Side-chain changes in a nanobody against a Trm112 family protein

A methionine at the very start of the target's chain marked this site, which also took in a helix rich in leucine and isoleucine, short stretches of strand and several loops. The target was a bacterial Trm112 family protein, and the binder was a nanobody of 119 residues. Every effect reported here, like every structure, came from computation rather than measurement.

The target sequence: MDKRLLDILCCPVSKMPLRPLGKRELDALNDAIGAGKVDTVAGAAVHERVGEGLITTDHKVIYRVEDGIPVMLPEEGIGTTQLTGFPAG

The starting nanobody: QVQLQESGGGLVQAGGSLRLSCAASGSTSSIIVMGWYRQAPGKEREFVAAINFSGIYGYRDSVKGRFTISRDNAKNTVYLQMNSLKPEDTAVYYCAALQLRAYRFYDYWGQGTQVTVSS

Backbone model:
Amino acid sequence: MDKRLLDILCCPVSKMPLRPLGKRELDALNDAIGAGKVDTVAGAAVHERVGEGLITTDHKVIYRVEDGIPVMLPEEGIGTTQLTGFPAG
Amino acid sequence: QVQLQESGGGLVQAGGSLRLSCAASGSTSSIIVMGWYRQAPGKEREFVAAINFSGIYGYRDSVKGRFTISRDNAKNTVYLQMNSLKPEDTAVYYCAALQLRAYRFYDYWGQGTQVTVSS
Repeated sequence: MDKRLLDILCCPVSKMPLRPLGKRELDALNDAIGAGKVDTVAGAAVHERVGEGLITTDHKVIYRVEDGIPVMLPEEGIGTTQLTGFPAG
Repeated sequence: QVQLQESGGGLVQAGGSLRLSCAASGSTSSIIVMGWYRQAPGKEREFVAAINFSGIYGYRDSVKGRFTISRDNAKNTVYLQMNSLKPEDTAVYYCAALQLRAYRFYDYWGQGTQVTVSS
């Protein structure tokens, strides 16, 4: 895909490009959610399993995709540093 | 998979307007970006405009203020309103879509619609 379509898919805070959250990354996120160890940037607990997500290319922030719609709000970001065993990429 | 159908191209005098439409059909869930590229003969395909599902949009600098992209989510359709057209806007305009599925981005392209701007 030409990267220019992707240019409007960037982190609303850092402007870092986003890519699809991979299977191993999604599994690690869902394991942490199941353990009750995931908060959004705003401090809201994340209780529901995530089916799809986007992640910054520096692997720092995840945005959930709900019903095919990326939730691209700064406060809804999920920092990866809280995710034990998160794949290095 | 996903099929994209463009319409609305044609011949118009400089200063005129055209509205392009692109309808997505098939397995259209999780289309997160739709947009427009154009290609003039002998040139590389170039980005024109895109809009994501949350309404964030972007334009090529040379069309800002003249072109407006919009999306009708209920119909999986994207529009490009092209005003103040110039001869250098002459090209085949291609609709493109980005789908998030199975941990990957998939891109789809329409067949293109010709826009010709005469002086």

Numbering ran sequentially along each chain, not by an antibody scheme. Each step altered the best design so far, called the parent, and was compared with it. The changed residues always belonged to the nanobody, and the residues they touched belonged to the target.

The first step was p.Ala50Thr/p.Arg104Tyr. Ala50, in CDR2, rested against target Ile8, while Arg104, in CDR3, only grazed Pro20. Computed binding went down. Thr50 met Leu5 in place of Ile8, and Tyr104 stayed peripheral. A branched side chain may have fitted poorly against the helix, though neither change was tested alone.

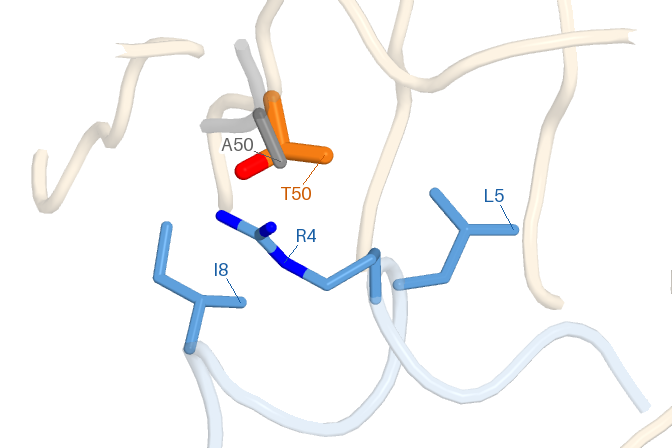
The p.Ala50Thr change, with the old side chain gray, the new one orange, and target Arg4, Leu5 and Ile8 blue. Each close-up shows one of several predicted models, with close polar atoms joined by dashes; a bond that most other predictions lack is treated as absent in the text.

Next came p.Leu100Phe/p.Arg101Gly/p.Arg104Pro, all in CDR3. Leu100 lay against target Pro20, Glu52 and Val65, while Arg101 brushed Glu52 and Arg104 brushed Pro20. The predicted loss was large, and no reliable complex emerged. The bulkier ring could have been responsible, as could a loop reshaped by glycine and proline.

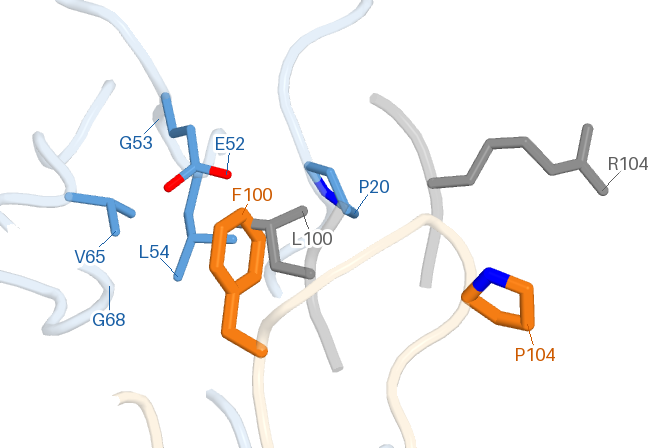
The p.Leu100Phe/p.Arg104Pro changes with target Pro20, Glu52 and Val65.

In p.Phe53Trp/p.Phe105Leu, two aromatic residues were replaced. Phe53 in CDR2 touched target Ile69, and Phe105 in CDR3 spanned Leu6, Leu9, Arg19, Pro20 and Leu54. The pair was predicted to weaken binding. Trp53 shifted to Leu9, Pro70 and Met72, Leu105 kept only Pro20, and binder Val33 lost Leu9. The larger indole may have disturbed the packing around that leucine.

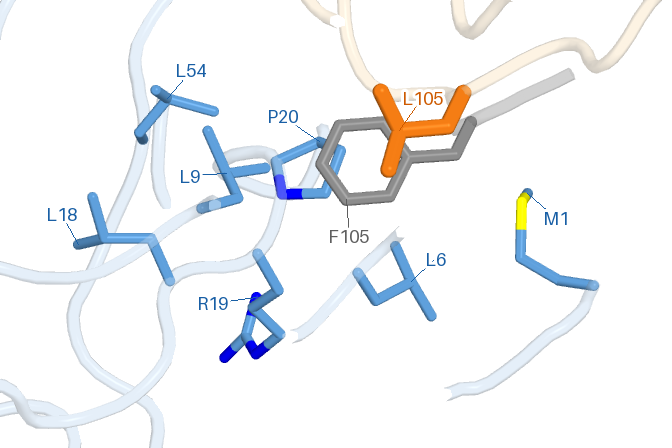
The p.Phe105Leu change among target Leu6, Leu9, Pro20 and Leu54.

The starting design then received p.Ser30Asn/p.Ile56Gly. Ser30 in CDR1 lightly touched target Glu52 and Gly68, and Ile56 in CDR2 skimmed Ile8. This variant was predicted to bind more tightly and became the parent. Asn30 hydrogen-bonded to Glu52 and the Gly68 backbone, while Gly56 remained marginal. The new polar contacts plausibly helped, although removing the isoleucine may also have mattered.

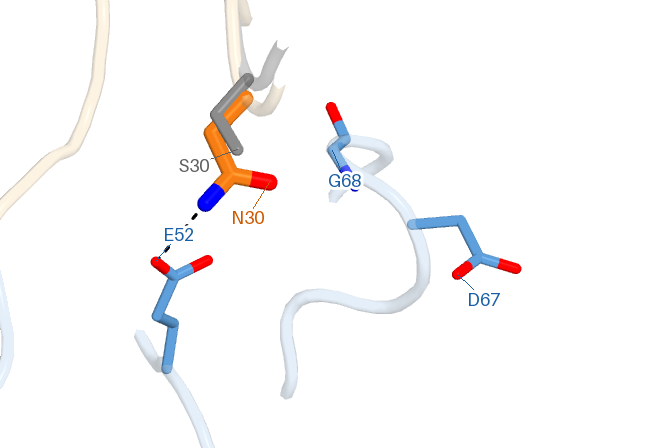
The p.Ser30Asn change near target Glu52, Asp67 and Gly68.

With p.Asn30Phe/p.Gly35Asp/p.Tyr103Asp, that hydrogen-bonding asparagine was replaced along with Gly35, a CDR1 residue just reaching target Leu5, and Tyr103, which lay across Gly22 and Lys23 from CDR3. Computed binding fell sharply, and the nanobody could not be placed with confidence. Lost hydrogen bonds, a charge beside a leucine and the missing tyrosine ring were all possible causes.

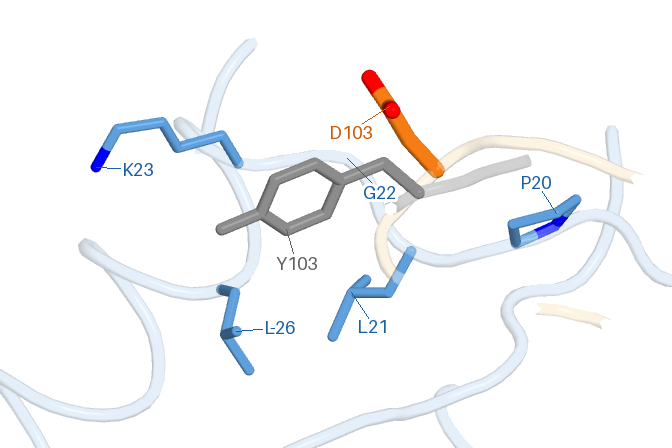
The p.Tyr103Asp change, laid onto the parent's pose, by target Gly22 and Lys23.

The following step was p.Ile32Leu/p.Ala102Gly/p.Arg104Asp. Ile32 in CDR1 contacted target Leu9 and Pro70. In CDR3, Ala102 had no steady partner and Arg104 grazed Pro20. The result was a predicted gain, and all three changes were carried forward. Leu32 touched Leu9 and Leu54, the Gly102 backbone hydrogen-bonded to Glu52, and Asp104 stayed at the margin. Leucine's shape may have suited the hydrophobic patch, and glycine's flexibility may have let the loop approach the glutamate.

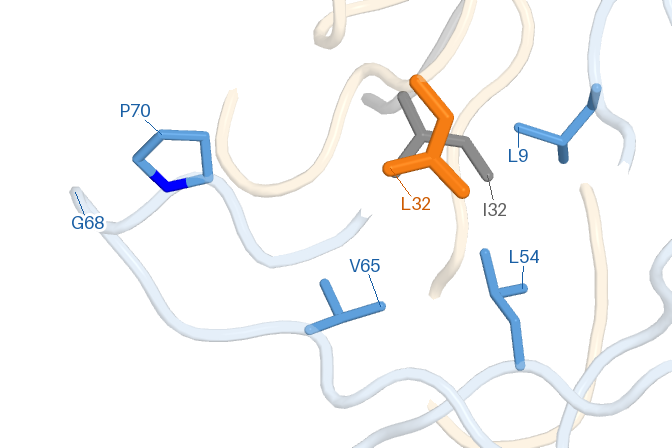
The p.Ile32Leu change among target Leu9, Leu54 and Pro70.

Then came p.Asn30Asp/p.Asp107Gln. In this parent, Asn30 hydrogen-bonded to target Glu52 and touched Val65, while Asp107 in CDR3 sat against Met1. The combination was predicted to be deleterious. Asp30 bonded to the Gly68 backbone but brought a negative charge close to Glu52. Gln107 added contacts with Leu5 and the Asp2 backbone, while the binder's framework Tyr37 lost its bond to the Leu5 backbone. Charge repulsion was a likely contributor.

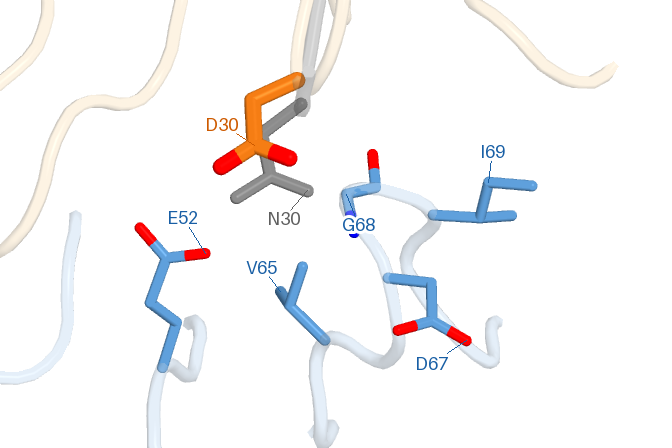
The p.Asn30Asp change beside target Glu52, Val65 and Gly68.

The changes p.Leu98Met/p.Leu100Val/p.Tyr103Glu all fell in CDR3. Leu98 touched target Met1 and Leu6, Leu100 touched Pro20 and Val65, and Tyr103 covered Gly22 and Lys23. A large predicted loss followed, with no dependable structure to inspect. Altering three packing residues at once probably cost the loop its fit.

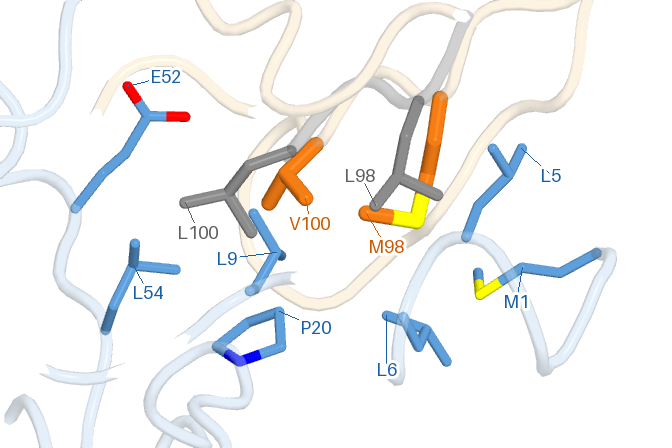
The p.Leu98Met/p.Leu100Val changes with target Met1, Leu6 and Pro20.

The next step, p.Asn30Ser/p.Phe105Leu, revisited two positions. Asn30 engaged target Glu52 and Val65, and Phe105 reached Met1, Leu6, Leu9, Arg19, Pro20 and Leu54. Computed binding went up, making this the parent. Ser30 kept the Glu52 hydrogen bond and paired backbone to backbone with Gly68. Leu105 touched just Leu9 and Pro20, and binder Leu100 regained Glu52. Smaller side chains may have let both loops settle. Leu105 had also appeared in the earlier loss with Trp53, which cast suspicion on the tryptophan, although the parents differed.

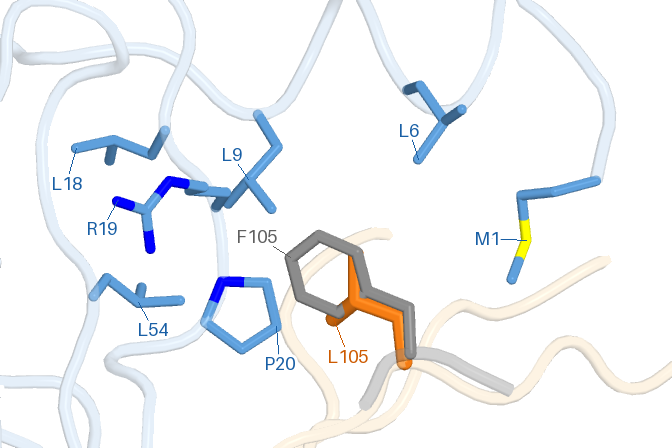
The p.Phe105Leu change with target Met1, Leu9, Arg19 and Pro20.

That parent was given p.Gly58Leu/p.Tyr103Met. Gly58 in CDR2 scarcely reached target Ile8, and Tyr103 still lay on Gly22 and Lys23. The variant was predicted to bind far more weakly. Leu58 pressed against Ile8 and Met103 added Leu26, but binder Val33 lost Leu9 and binder Tyr37 lost its Leu5 backbone bond. Added bulk may have nudged the nanobody off the helix, or methionine may have been a poor substitute for a flat ring.

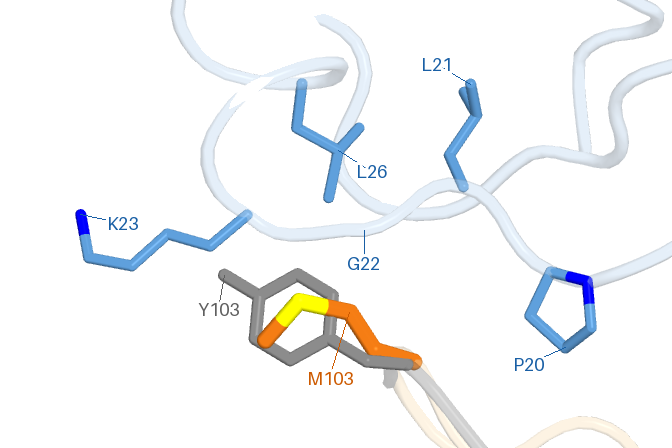
The p.Tyr103Met change near target Gly22, Lys23 and Leu26.

In CDR2, p.Ser54Asp/p.Tyr59Ile replaced two residues with only glancing contacts, Ser54 with target Met72 and Tyr59 with Arg4. The step was predicted to be neutral, so the parent stayed. Asp54 leaned on Met72, and Ile59 had no consistent partner. These edge positions seemed to contribute little.

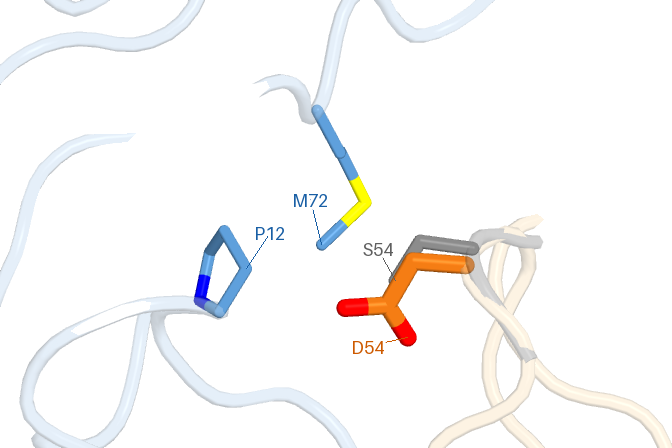
The p.Ser54Asp change with target Pro12 and Met72.

Back in CDR3, the step was p.Leu98Met/p.Asp107Asn. Leu98 nestled among target Met1, Leu5 and Leu6, and Asp107 also touched Met1. Computed binding dropped steeply. Met98 contacted Leu5, Leu6 and Leu9, while Asn107 made no lasting contact. Neither position now held Met1, which suggested that packing on the target's first residue mattered.

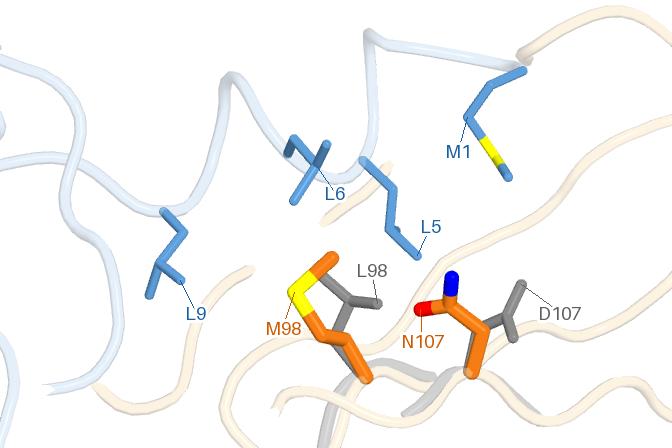
The p.Leu98Met/p.Asp107Asn changes by target Met1, Leu5, Leu6 and Leu9.

The pair p.Ser54Val/p.Tyr103Leu put aliphatic side chains where serine had brushed target Met72 and tyrosine had covered Gly22 and Lys23. It was predicted to weaken binding. Val54 made fuller contact with Met72, but Leu103 reached only Lys23. Glycine leaves its backbone exposed, and a flat ring probably covered that surface better than a branched chain did.

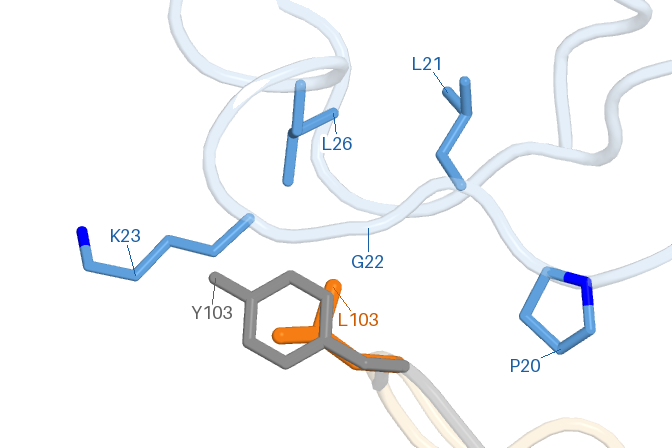
The p.Tyr103Leu change beside target Gly22 and Lys23.

Acidic side chains came in with p.Gly58Asp/p.Asp107Glu, where Gly58 had skimmed target Ile8 and Asp107 had rested on Met1. The outcome was a predicted loss. Asp58 touched Ile8 and formed a salt bridge with Arg4. Glu107 kept Met1 and bonded to the Asp2 backbone, but approached that residue's negative charge. As in the Leu58 variant, binder Val33 and Tyr37 each lost a contact, so crowding at position 58 may have added to the repulsion.

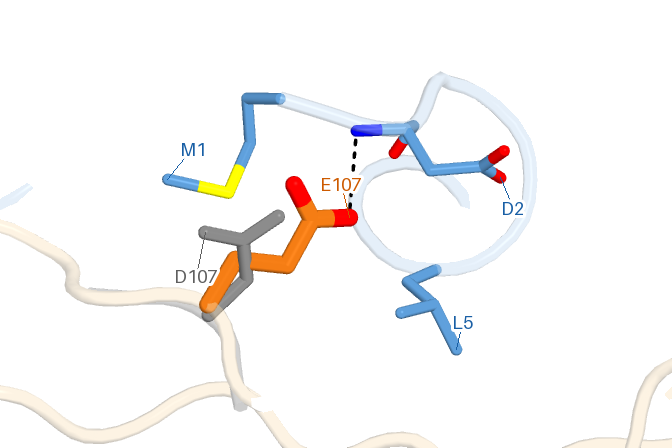
The p.Asp107Glu change near target Met1, Asp2 and Leu5.

Each CDR took one change in p.Ser29Gly/p.Ala50Val/p.Asp104Ile. Ser29 lay against target Gly68, Ala50 against Ile8, and Asp104 just reached Pro20. Together they were predicted to be strongly deleterious. Gly29 hardly touched Gly68, Val50 met both Leu5 and Ile8, and Ile104 had no stable partner. Binder Val33 traded Leu5 and Leu9 for Met1 and Leu6, as though the helix had shifted. Like the earlier threonine, valine may have been too bulky at position 50.

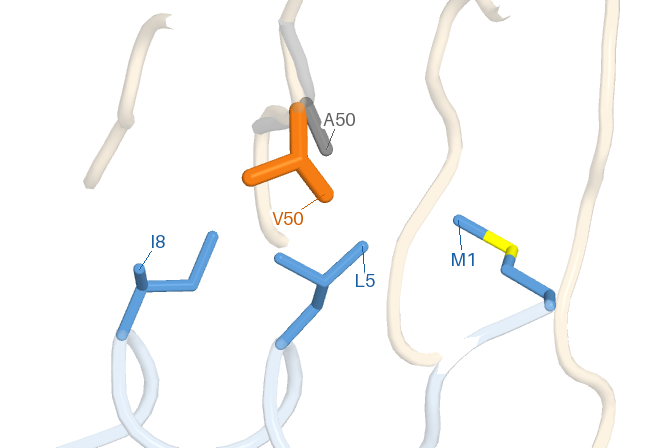
The p.Ala50Val change, with the parent laid onto the new pose, by target Met1, Leu5 and Ile8.

Another step combined p.Phe53Trp/p.Tyr57Thr/p.Gly102Asp. Phe53 sat on target Ile69 and Pro70, Tyr57 in CDR2 grazed Ile8, and the Gly102 backbone bonded to Glu52. Computed binding went down by a wide margin. Trp53 and Thr57 kept the same partners, but Asp102 lost the hydrogen bond. Repulsion from the glutamate was a reasonable explanation, though the tryptophan could have shared the blame.

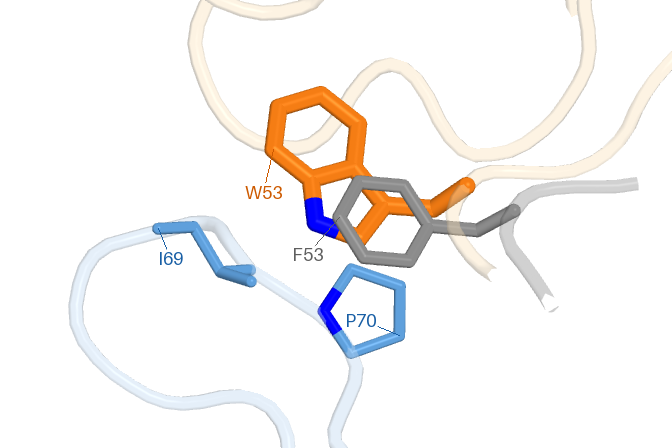
The p.Phe53Trp change against target Ile69 and Pro70.

For p.Ile51Trp/p.Asp107Leu, the old contacts were a faint one from Ile51 in CDR2 to target Ile8 and a firmer one from Asp107 to Met1. This design was predicted to bind much more weakly. Both new residues touched what the old ones had, so the contacts did not explain the result.

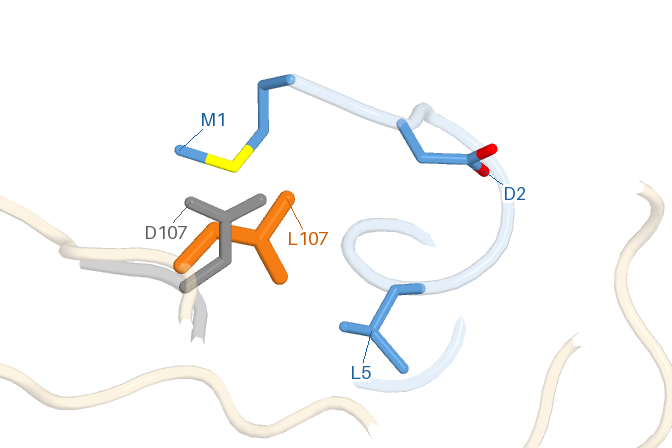
The p.Asp107Leu change with target Met1, Asp2 and Leu5.

In p.Leu98Asp/p.Tyr106Phe, the CDR3 leucine among target Met1, Leu5 and Leu6 was replaced along with a tyrosine that brushed Met1. The predicted loss was severe, and the arrangement of the complex was left uncertain. A carboxylate is costly to bury among hydrophobic side chains, which made Asp98 the likelier cause.

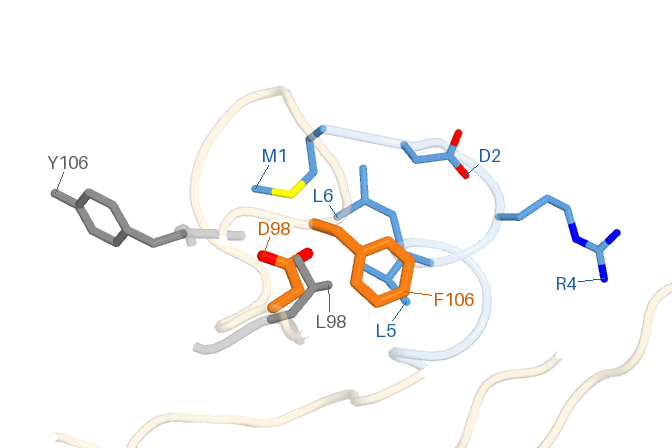
The p.Leu98Asp/p.Tyr106Phe changes, laid onto the parent's pose, near target Met1, Leu5 and Leu6.

The best design overall was therefore the one produced by p.Asn30Ser/p.Phe105Leu. With position 30 back to serine, it differed from the start by p.Ile32Leu/p.Ile56Gly/p.Ala102Gly/p.Arg104Asp/p.Phe105Leu. Its interface was modelled with confidence, and it was predicted to bind far more tightly than the starting nanobody.

Its sequence: QVQLQESGGGLVQAGGSLRLSCAASGSTSSILVMGWYRQAPGKEREFVAAINFSGGYGYRDSVKGRFTISRDNAKNTVYLQMNSLKPEDTAVYYCAALQLRGYDLYDYWGQGTQVTVSS

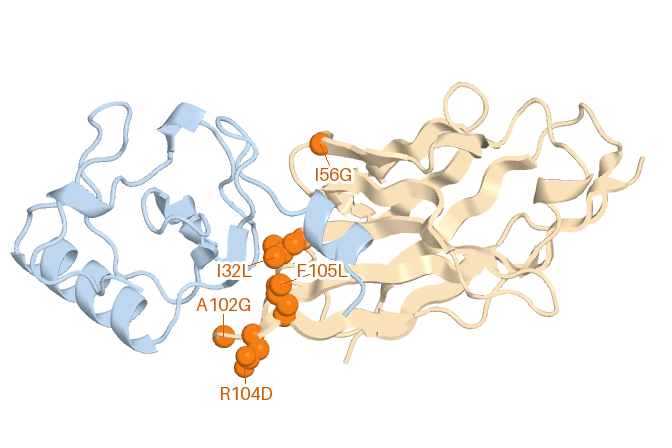
The whole final complex, with the target pale blue, the binder pale orange and side chains that differ from the start as orange spheres.

What the predictions favored was a close hydrophobic fit to the target's N-terminal region. Binder Leu98 covered Met1, Leu5 and Leu6, with binder Asp107 also against Met1, while binder Leu32, Val33 and Leu105 gathered around Leu9. A small Ala50 and a hydrogen-bonding Asn52 faced target Ile8, and framework Tyr37 and Phe47 met Asp2 and Arg4. Farther out, the preferred binder had leucine at 100 against Pro20 and Val65, phenylalanine at 53 on Ile69 and Pro70, and tyrosine at 103 over Gly22 and Lys23. Target Glu52 was best served by neutral hydrogen-bond donors, namely serine or asparagine at binder position 30 and the backbone of glycine at 102.

The predictions disfavored designs with acidic side chains close to target Glu52, a charge at binder position 98, larger residues at 50 or 58, or tryptophan at 53, as well as every replacement tried for binder Leu98, Leu100, Tyr103 and Asp107. Because the changes always came in groups, each of these preferences remained an inference. Across the series, an added contact did not by itself bring a predicted gain, particularly when the existing packing on the helix was disturbed.